The target was a DUF2383 domain-containing protein.

Target sequence: MEERKIIKELNKILTLEHGHLGMYKNFLDYSDQELRRTFRRFAEIEIEHINKVKSAVLNMGGKPSTIVEGGDIIGRLFGITINLTNVQEVVKTYSWVEKKSHQGYADFVSKLEQSGGAMQQFIAEIAAANMLESRLMHLWLDDKLKSYGDHKPSQ

Starting minibinder: MIEEFIKKLEDFEKEVRKNAKPGEAKHYLEKLAKIVEGAIKFYEENLDPEIAEKLVEFSEILLDVLKFYIDIAEKEDNS

Backbone model:
């Protein structure tokens, strides 16, 4: 991938991560304390992802886009409207978000590794770390979603 | 310019917080996407091309992010 295209993709990822942060920060107060604590932790992870991606843009001589406020707003809007449903739908939806985020990172990493350059490999390593964490968050959410089915039918 | 656009997004968010009902996520996200598309058209028609290029690029990234969330919202509605 060309350097200019990598910076553009990183700015898109940065905006999405701000969206994910807005999503987790605007989780409504549900009675499930495990979920509330985990979403607070997931917000912290999104902040770490944002910092890594922003640093990658800067290391390449690019500028982080001024777009991040837009991403925050989109994530808050998405979170608010999904949270008007029920907690099971919130968990299901957020699991899909993280699954799609993992897929997007995986595609980006694959394209960077095909290029074979030192810069591309450096960026691929940063993206792969965030990719792994998105997969782990997806798996936790998917497992949490299944736990609702186990409890509800046994009642 | 960008500040005014962000304010429009914030004002739209306030409307959503006040009026949204369960199952309307896709609807409101699509309305937001139209606001972003309108901003792109305004920039292309009314601003110096060099300045417009940066604002259009910014807004196209927002559209891509919106499409991501609209796609997720549509799958929830269909499942």
């Amino acid at each position: 991938m060309e350097e200019r295209k990598i910076i553009k993709e990183l700015n898109k990822i940065l905006t999405l991560e701000h969206g994910h942060l807005g999503m987790y920060k605007n989780f409504l107060d549900y009675s499930d304390q495990e979920l509330r604590r985990t979403f607070r932790r997931f917000a912290e992870i999104e902040i770490e992802h944002i910092n890594k991606v922003k640093s990658a843009v800067l290391n390449m001589g690019g500028k982080p886009s001024t777009i991040v406020e837009g991403g925050d707003i989109i994530g808050r809007l998405f979170g608010i409207t999904i949270n008007l449903t029920n907690v099971q739908e919130v968990v299901k939806t957020y699991s899909w978000v993280e699954k799609k985020s993992h897929q997007g990172y995986a595609d980006f990493v694959s394209k960077l590794e095909q290029s074979g350059g030192a810069m591309q490999q450096f960026i691929a390593e940063i993206a792969a770390a965030n990719m792994l964490e998105s997969r782990l968050m997806h798996l936790w959410l998917d497992d949490k979603l299944k736990s609702y089915g186990d409890h509800k039918p046994s009642q | 310019m960008i500040e005014e656009f962000i304010k429009k997004l914030e004002d739209f968010e306030k409307e959503v917080r006040k009026n949204a009902k369960p199952g309307e996520a896709k609807h409101y996200l699509e309305k937001l996407a139209k606001i972003v598309e309108g901003a792109i058209k305004f920039y292309e028609e009314n601003l110096d091309p060099e300045i417009a290029e940066k604002l259009v690029e910014f807004s196209e990234i927002l559209l891509d992010v919106l499409k991501f969330y609209i796609d997720i919202a549509e799958k929830e509605d269909n499942s």

All the structures and binding outcomes here were computed, and none was measured.

The first candidate changed A to T at position 20 and L to M at position 66. The predicted verdict was a greatly impaired binder. In the starting design, loop residue A20 had grazed the target's T81 and L84, while L66, in the third helix, had rested against the target's I74. The candidate could not be placed reliably on the target, so its contacts offered no way to divide the blame. The starting design remained the baseline.

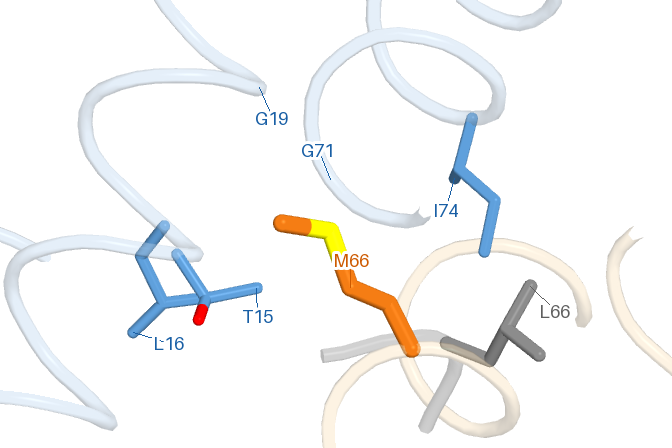
L to M at binder position 66, with the old side chain in gray, the new one in orange, and target residues including L16 and I74 in blue. Dashes in these pictures mark polar contacts in a single prediction; a bond that most other predictions lack is treated as absent in the text.

With D to P at position 71, predicted affinity fell steeply. The binder's D71, in the third helix, had formed a salt bridge with the target's K100, and no dependable complex emerged for the candidate. Proline has no charge and cannot donate a helical backbone hydrogen bond, so it may have both removed the bridge and distorted the helix.

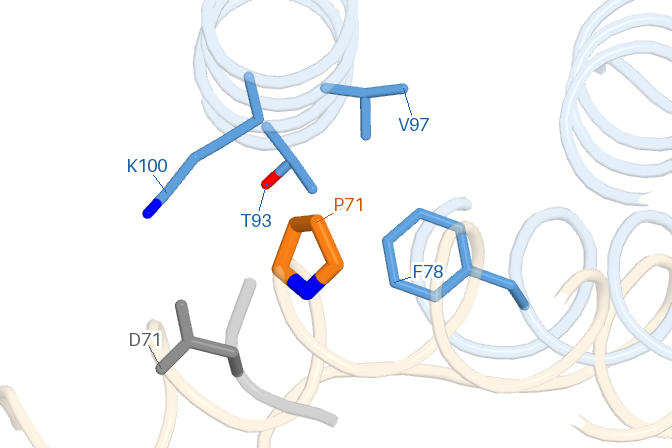
D to P at position 71, overlaid on the earlier pose near the target's F78, T93, V97 and K100.

After K to R at position 75, modelled binding was better. Both side chains lay against the target's W96 from near the end of the third helix, but lysine had also sat close to the target's positive K100. Arginine avoided that encounter despite carrying the same charge, which plausibly eased repulsion. The binder's Y69 also gained contact with the target's V97. This candidate became the baseline.

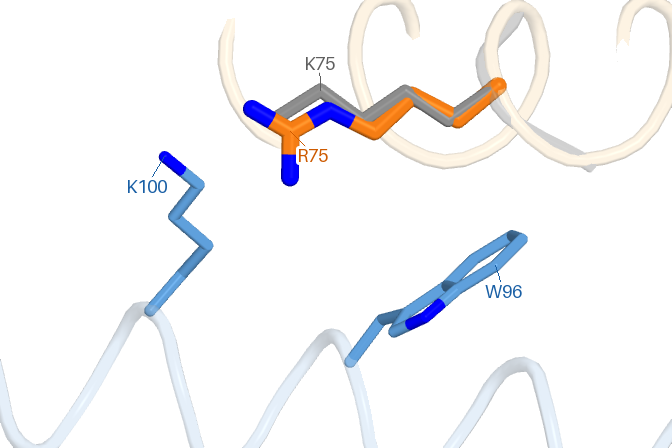
K to R at position 75, beside the target's W96 and K100.

Pairing V to M at position 65 with F to E at position 68 gave a much poorer predicted binder. On the third helix, V65 had touched the target's T15, L16 and I74, and F68 had met its L16, V97 and K100. No reliable binding arrangement was found. Burying a charge against this largely nonpolar surface was a likely cost, though the longer methionine could also have interfered.

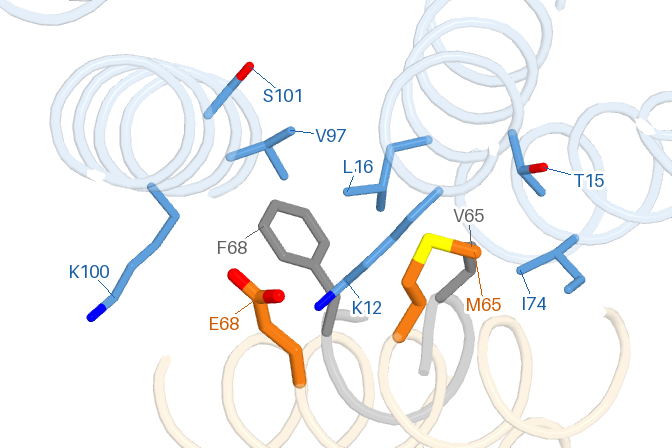
V to M at position 65 and F to E at position 68, overlaid on the earlier pose near the target's L16, I74, V97 and K100.

Computed affinity rose with N to E at position 19 and E to M at position 76. Loop position 19 made no lasting target contact in either form. On the third helix, E76 had hydrogen-bonded to the target's T93 but lay near its negative E89, whereas methionine settled against the target's I82 and T85. Elsewhere, the binder's F5 and S79 picked up the target's I67 and W96, respectively, although the binder's R75 approached the target's like-charged K99.

Trading repulsion for nonpolar contact at position 76 was a reasonable explanation, but neither substitution was tried alone. Both entered the baseline.

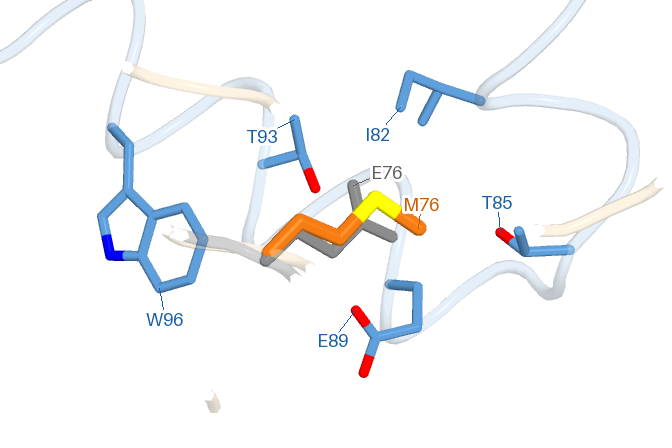
E to M at position 76, among the target's I82, T85, E89 and T93.

With A to P at position 20 and F to L at position 58, predicted binding was better. Proline nestled against the target's I80 and L84, where alanine had made only glancing contact from the loop. In the third helix, F58 had leaned on the target's I67, and leucine merely brushed its S65 and I67.

The binder's E13, A25 and Y28 gained contacts with the target's I73, T81 and L77, respectively, while the binder's I6, L29 and I61 lost theirs with the target's E69, L77 and T15. Proline may have steadied the loop, or the smaller leucine may have let the helices resettle. Both substitutions were carried forward.

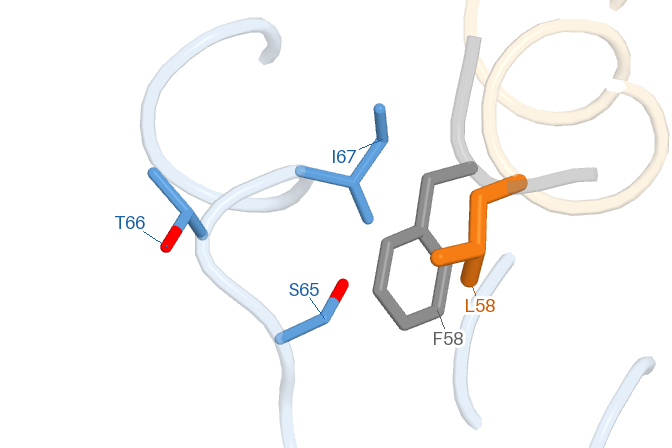
F to L at position 58, next to the target's S65, T66 and I67.

The next candidate combined V to I at position 16 with P to I at position 22, and the computed verdict was a severely impaired binder. Position 16, in the first helix, still touched the target's L77, and loop position 22 kept the target's L84 while adding T85. The binder's E13, however, shifted its packing from the target's R76 to L77. These modest changes did not explain so large a drop, though losing proline's rigidity might have contributed.

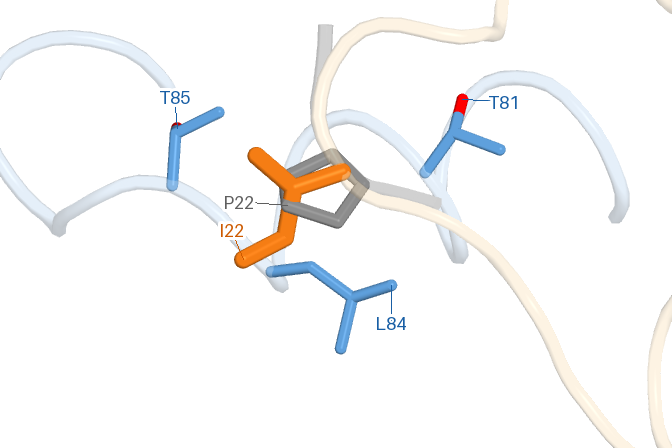
P to I at position 22, with the target's T81, L84 and T85.

Under L to F at position 62, expected affinity dropped sharply. This third-helix leucine had fitted against the target's I67, G70 and I74. Phenylalanine met the target's L77 instead, and the recently gained contacts of the binder's E13, A25 and Y28 disappeared. A glycine leaves a shallow hollow on a helix, and the one at the target's G70 probably accommodated leucine but not a rigid aromatic ring.

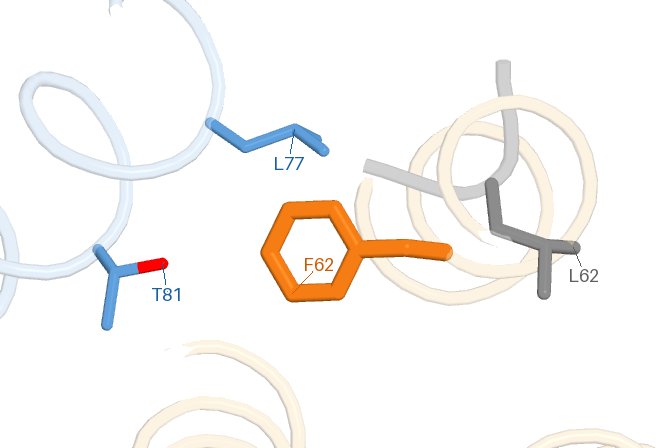
L to F at position 62, with the old binder overlaid on the new pose near the target's L77 and T81.

Modelled binding was essentially unaffected by R to Q at position 17 together with R to E at position 75. In the first helix, R17 had touched the target's I80 while sitting near its positive R76. Glutamine only skimmed that arginine, so reduced repulsion may have offset lost packing. E75 still lay against the target's W96. The binder's M76 traded the target's I82 for K92, and the binder's I72 lost the target's F78. The baseline stayed as it was.

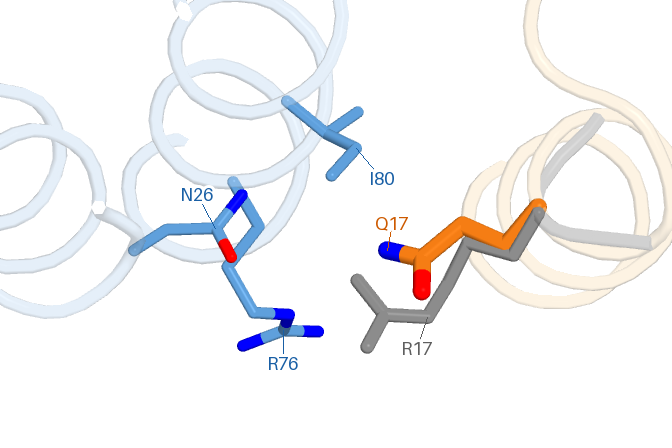
R to Q at position 17, near the target's N26, R76 and I80.

A candidate with F to Y at position 68 and M to P at position 76 was predicted to be a far weaker binder. F68 had been surrounded by the target's L16, V97, K100 and S101, and M76 had contacted its I82 and T93. No trustworthy complex resulted. The added hydroxyl may have fitted poorly, or proline may have disturbed the end of the helix while giving up methionine's reach.

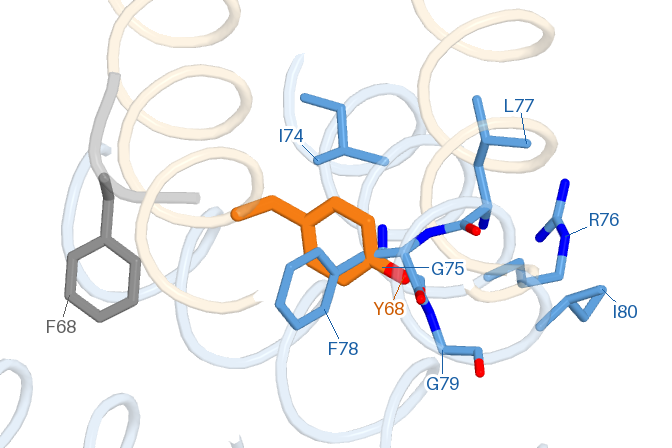
F to Y at position 68, overlaid on the earlier pose with target residues I74 through I80.

Changing E to R at position 13 sent predicted affinity far downward. From the first helix, E13 had lain against the target's I73 and R76 and formed a salt bridge with the latter. The candidate had no convincing placement on the target, most likely because reversing the charge turned that attraction into repulsion.

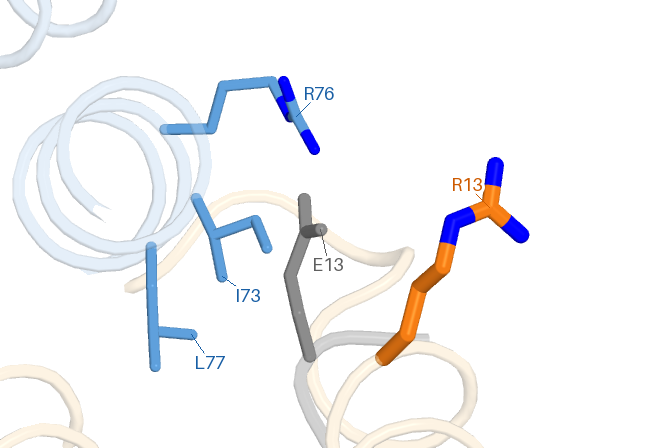
E to R at position 13, overlaid on the earlier pose beside the target's I73, R76 and L77.

With E to D at position 13 and P to I at position 20, computed binding was worse. The shorter aspartate kept its contact with the target's I73 and its salt bridge to R76, but no longer packed against that arginine. Isoleucine touched the target's T81 in place of I80 and L84, and the binder's F12 lost the target's L77. New contacts, from the binder's I6 to the target's I67 and a salt bridge from the binder's E10 to the target's R76, apparently did not compensate.

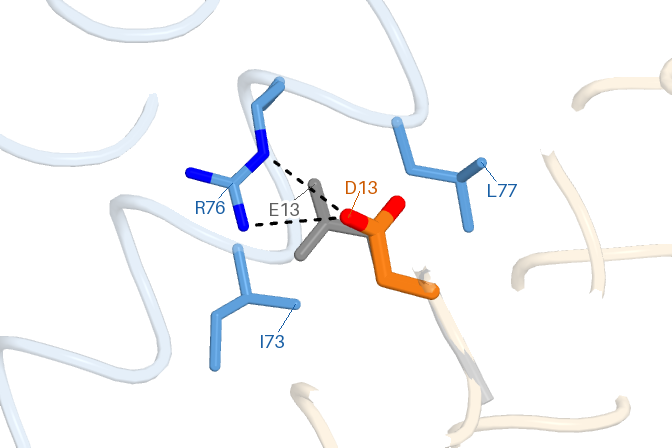
E to D at position 13, with the target's I73, R76 and L77.

For L to N at position 62, the prediction was an impaired binder. Asparagine touched the target's I67 and hydrogen-bonded to its backbone, but gave up leucine's contacts with the target's G70 and I74. The binder's I6 and I61 regained the target's E69 and T15, and the binder's Y69 added a hydrogen bond to the backbone of the target's G19. An amide must shed water to be buried, and the new bonds seemingly did not repay that cost and the lost nonpolar fit.

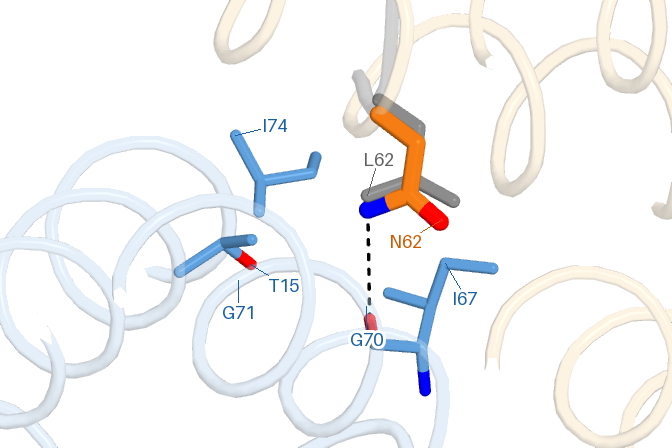
L to N at position 62, facing the target's I67, G70 and I74.

Modelled affinity plunged under Y to K at position 28 and L to R at position 66. Y28, in the second helix, had covered the target's L77 and T81, and L66 had met its I74. The candidate yielded no dependable arrangement. Both substitutions aimed a positive charge at a mostly nonpolar surface, so either could have been responsible.

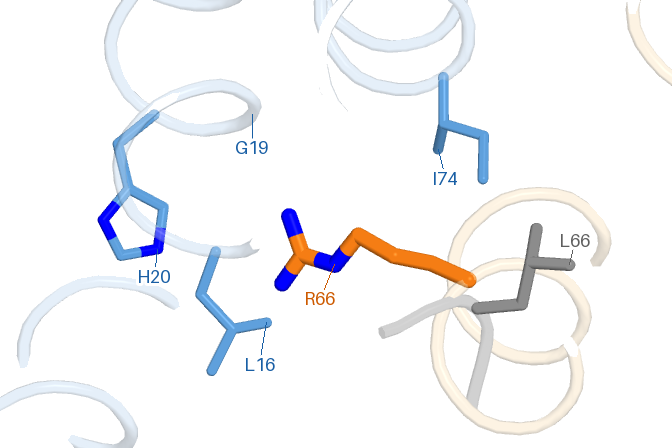
L to R at position 66, near the target's L16, G19, H20 and I74.

After P to Y at both positions 20 and 22, predicted binding was much worse. Y20 kept the target's L84 but not I80, while Y22 gave up the target's L84 and found no steady partner. The binder shifted, and its E13, A25 and Y28 lost the target's I73, T81 and L77. Replacing compact prolines with bulky tyrosines may have reshaped the loop enough to unseat the neighboring helices.

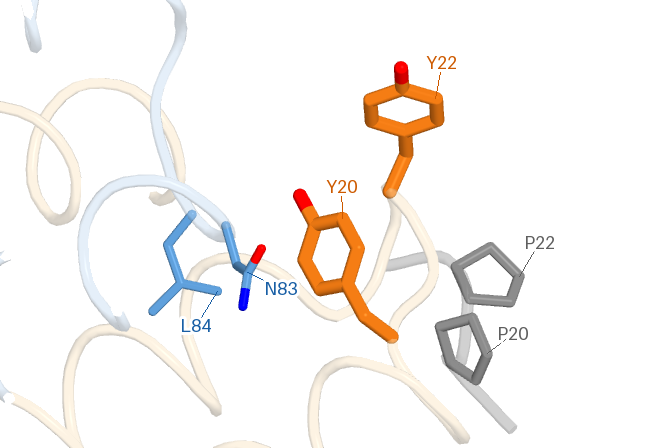
P to Y at positions 20 and 22, with the old binder overlaid on the new pose near the target's N83 and L84.

On its own, R to E at position 75 gave a roughly equivalent binder by prediction. Arginine had rested on the target's W96, which glutamate only grazed here. A positive charge therefore seemed unnecessary, consistent with the idea that replacing lysine had helped by relieving repulsion from the target's K100. The baseline kept arginine.

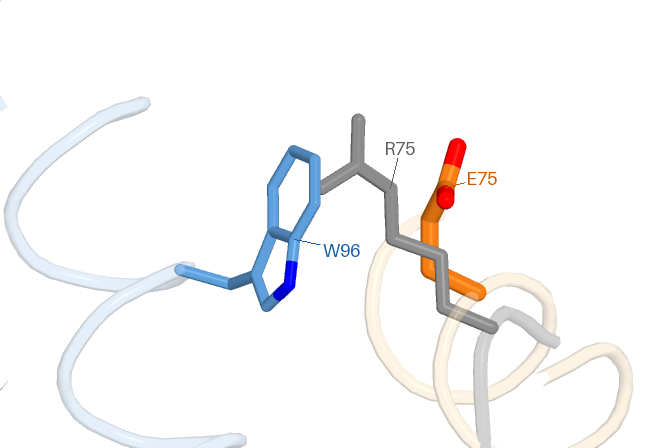
R to E at position 75, beside the target's W96.

With F to L at position 12 and P to F at position 20, computed affinity fell a long way. In the first helix, F12 had reached the target's L77, but leucine made no consistent contact. F20 preserved proline's contacts with the target's I80 and L84. The binder's I61 gained the target's T15, while the binder's E13 and A25 lost the target's I73 and T81. Shorter reach at position 12, a looser loop, or both could have caused the decline.

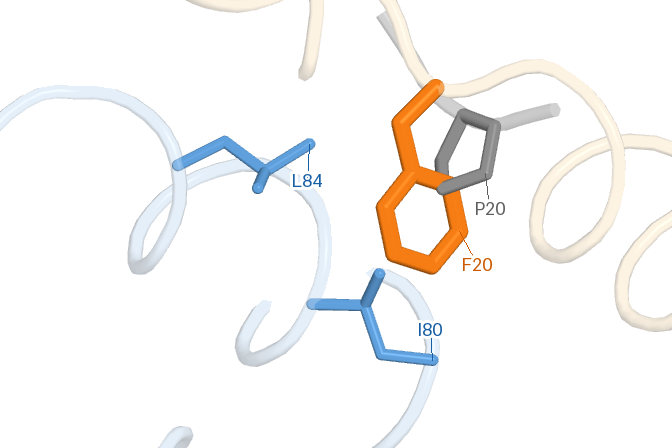
P to F at position 20, against the target's I80 and L84.

The best design overall was the sixth candidate, which was predicted to bind far better than the start and had a confidently modelled interface. It carried N to E at position 19, A to P at position 20, F to L at position 58, K to R at position 75 and E to M at position 76.

Final sequence: MIEEFIKKLEDFEKEVRKEPKPGEAKHYLEKLAKIVEGAIKFYEENLDPEIAEKLVELSEILLDVLKFYIDIAERMDNS

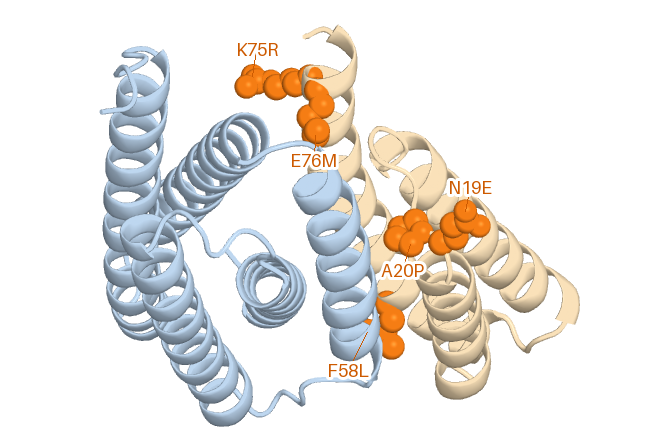
The whole final complex, with the target in pale blue, the binder in pale orange and side chains that differ from the start as orange spheres.

The predictions favored a binder with a closely fitted nonpolar face. On its third helix, that meant a medium-sized aliphatic residue at position 62, where leucine beat both an aromatic ring and a polar amide against the target's I67, G70 and I74. The binder's V65, L66, F68 and M76 extended this face, and its F12 and Y28 covered the target's L77, though all were tested only in paired substitutions. The binder's Y69, hydrogen-bonded to the target's H20, and its I72, against the target's F78, W96 and V97, were never varied.

Around that core, the predictions favored an acidic residue at binder position 13 facing the target's R76, aspartate at position 71 facing its K100, and, again on paired evidence, prolines at positions 20 and 22 beside its L84. Position 75 accepted arginine or glutamate. The designs that fared poorly put charges on the nonpolar face, proline in the third helix, bulky residues in the loop or a positive charge at position 13.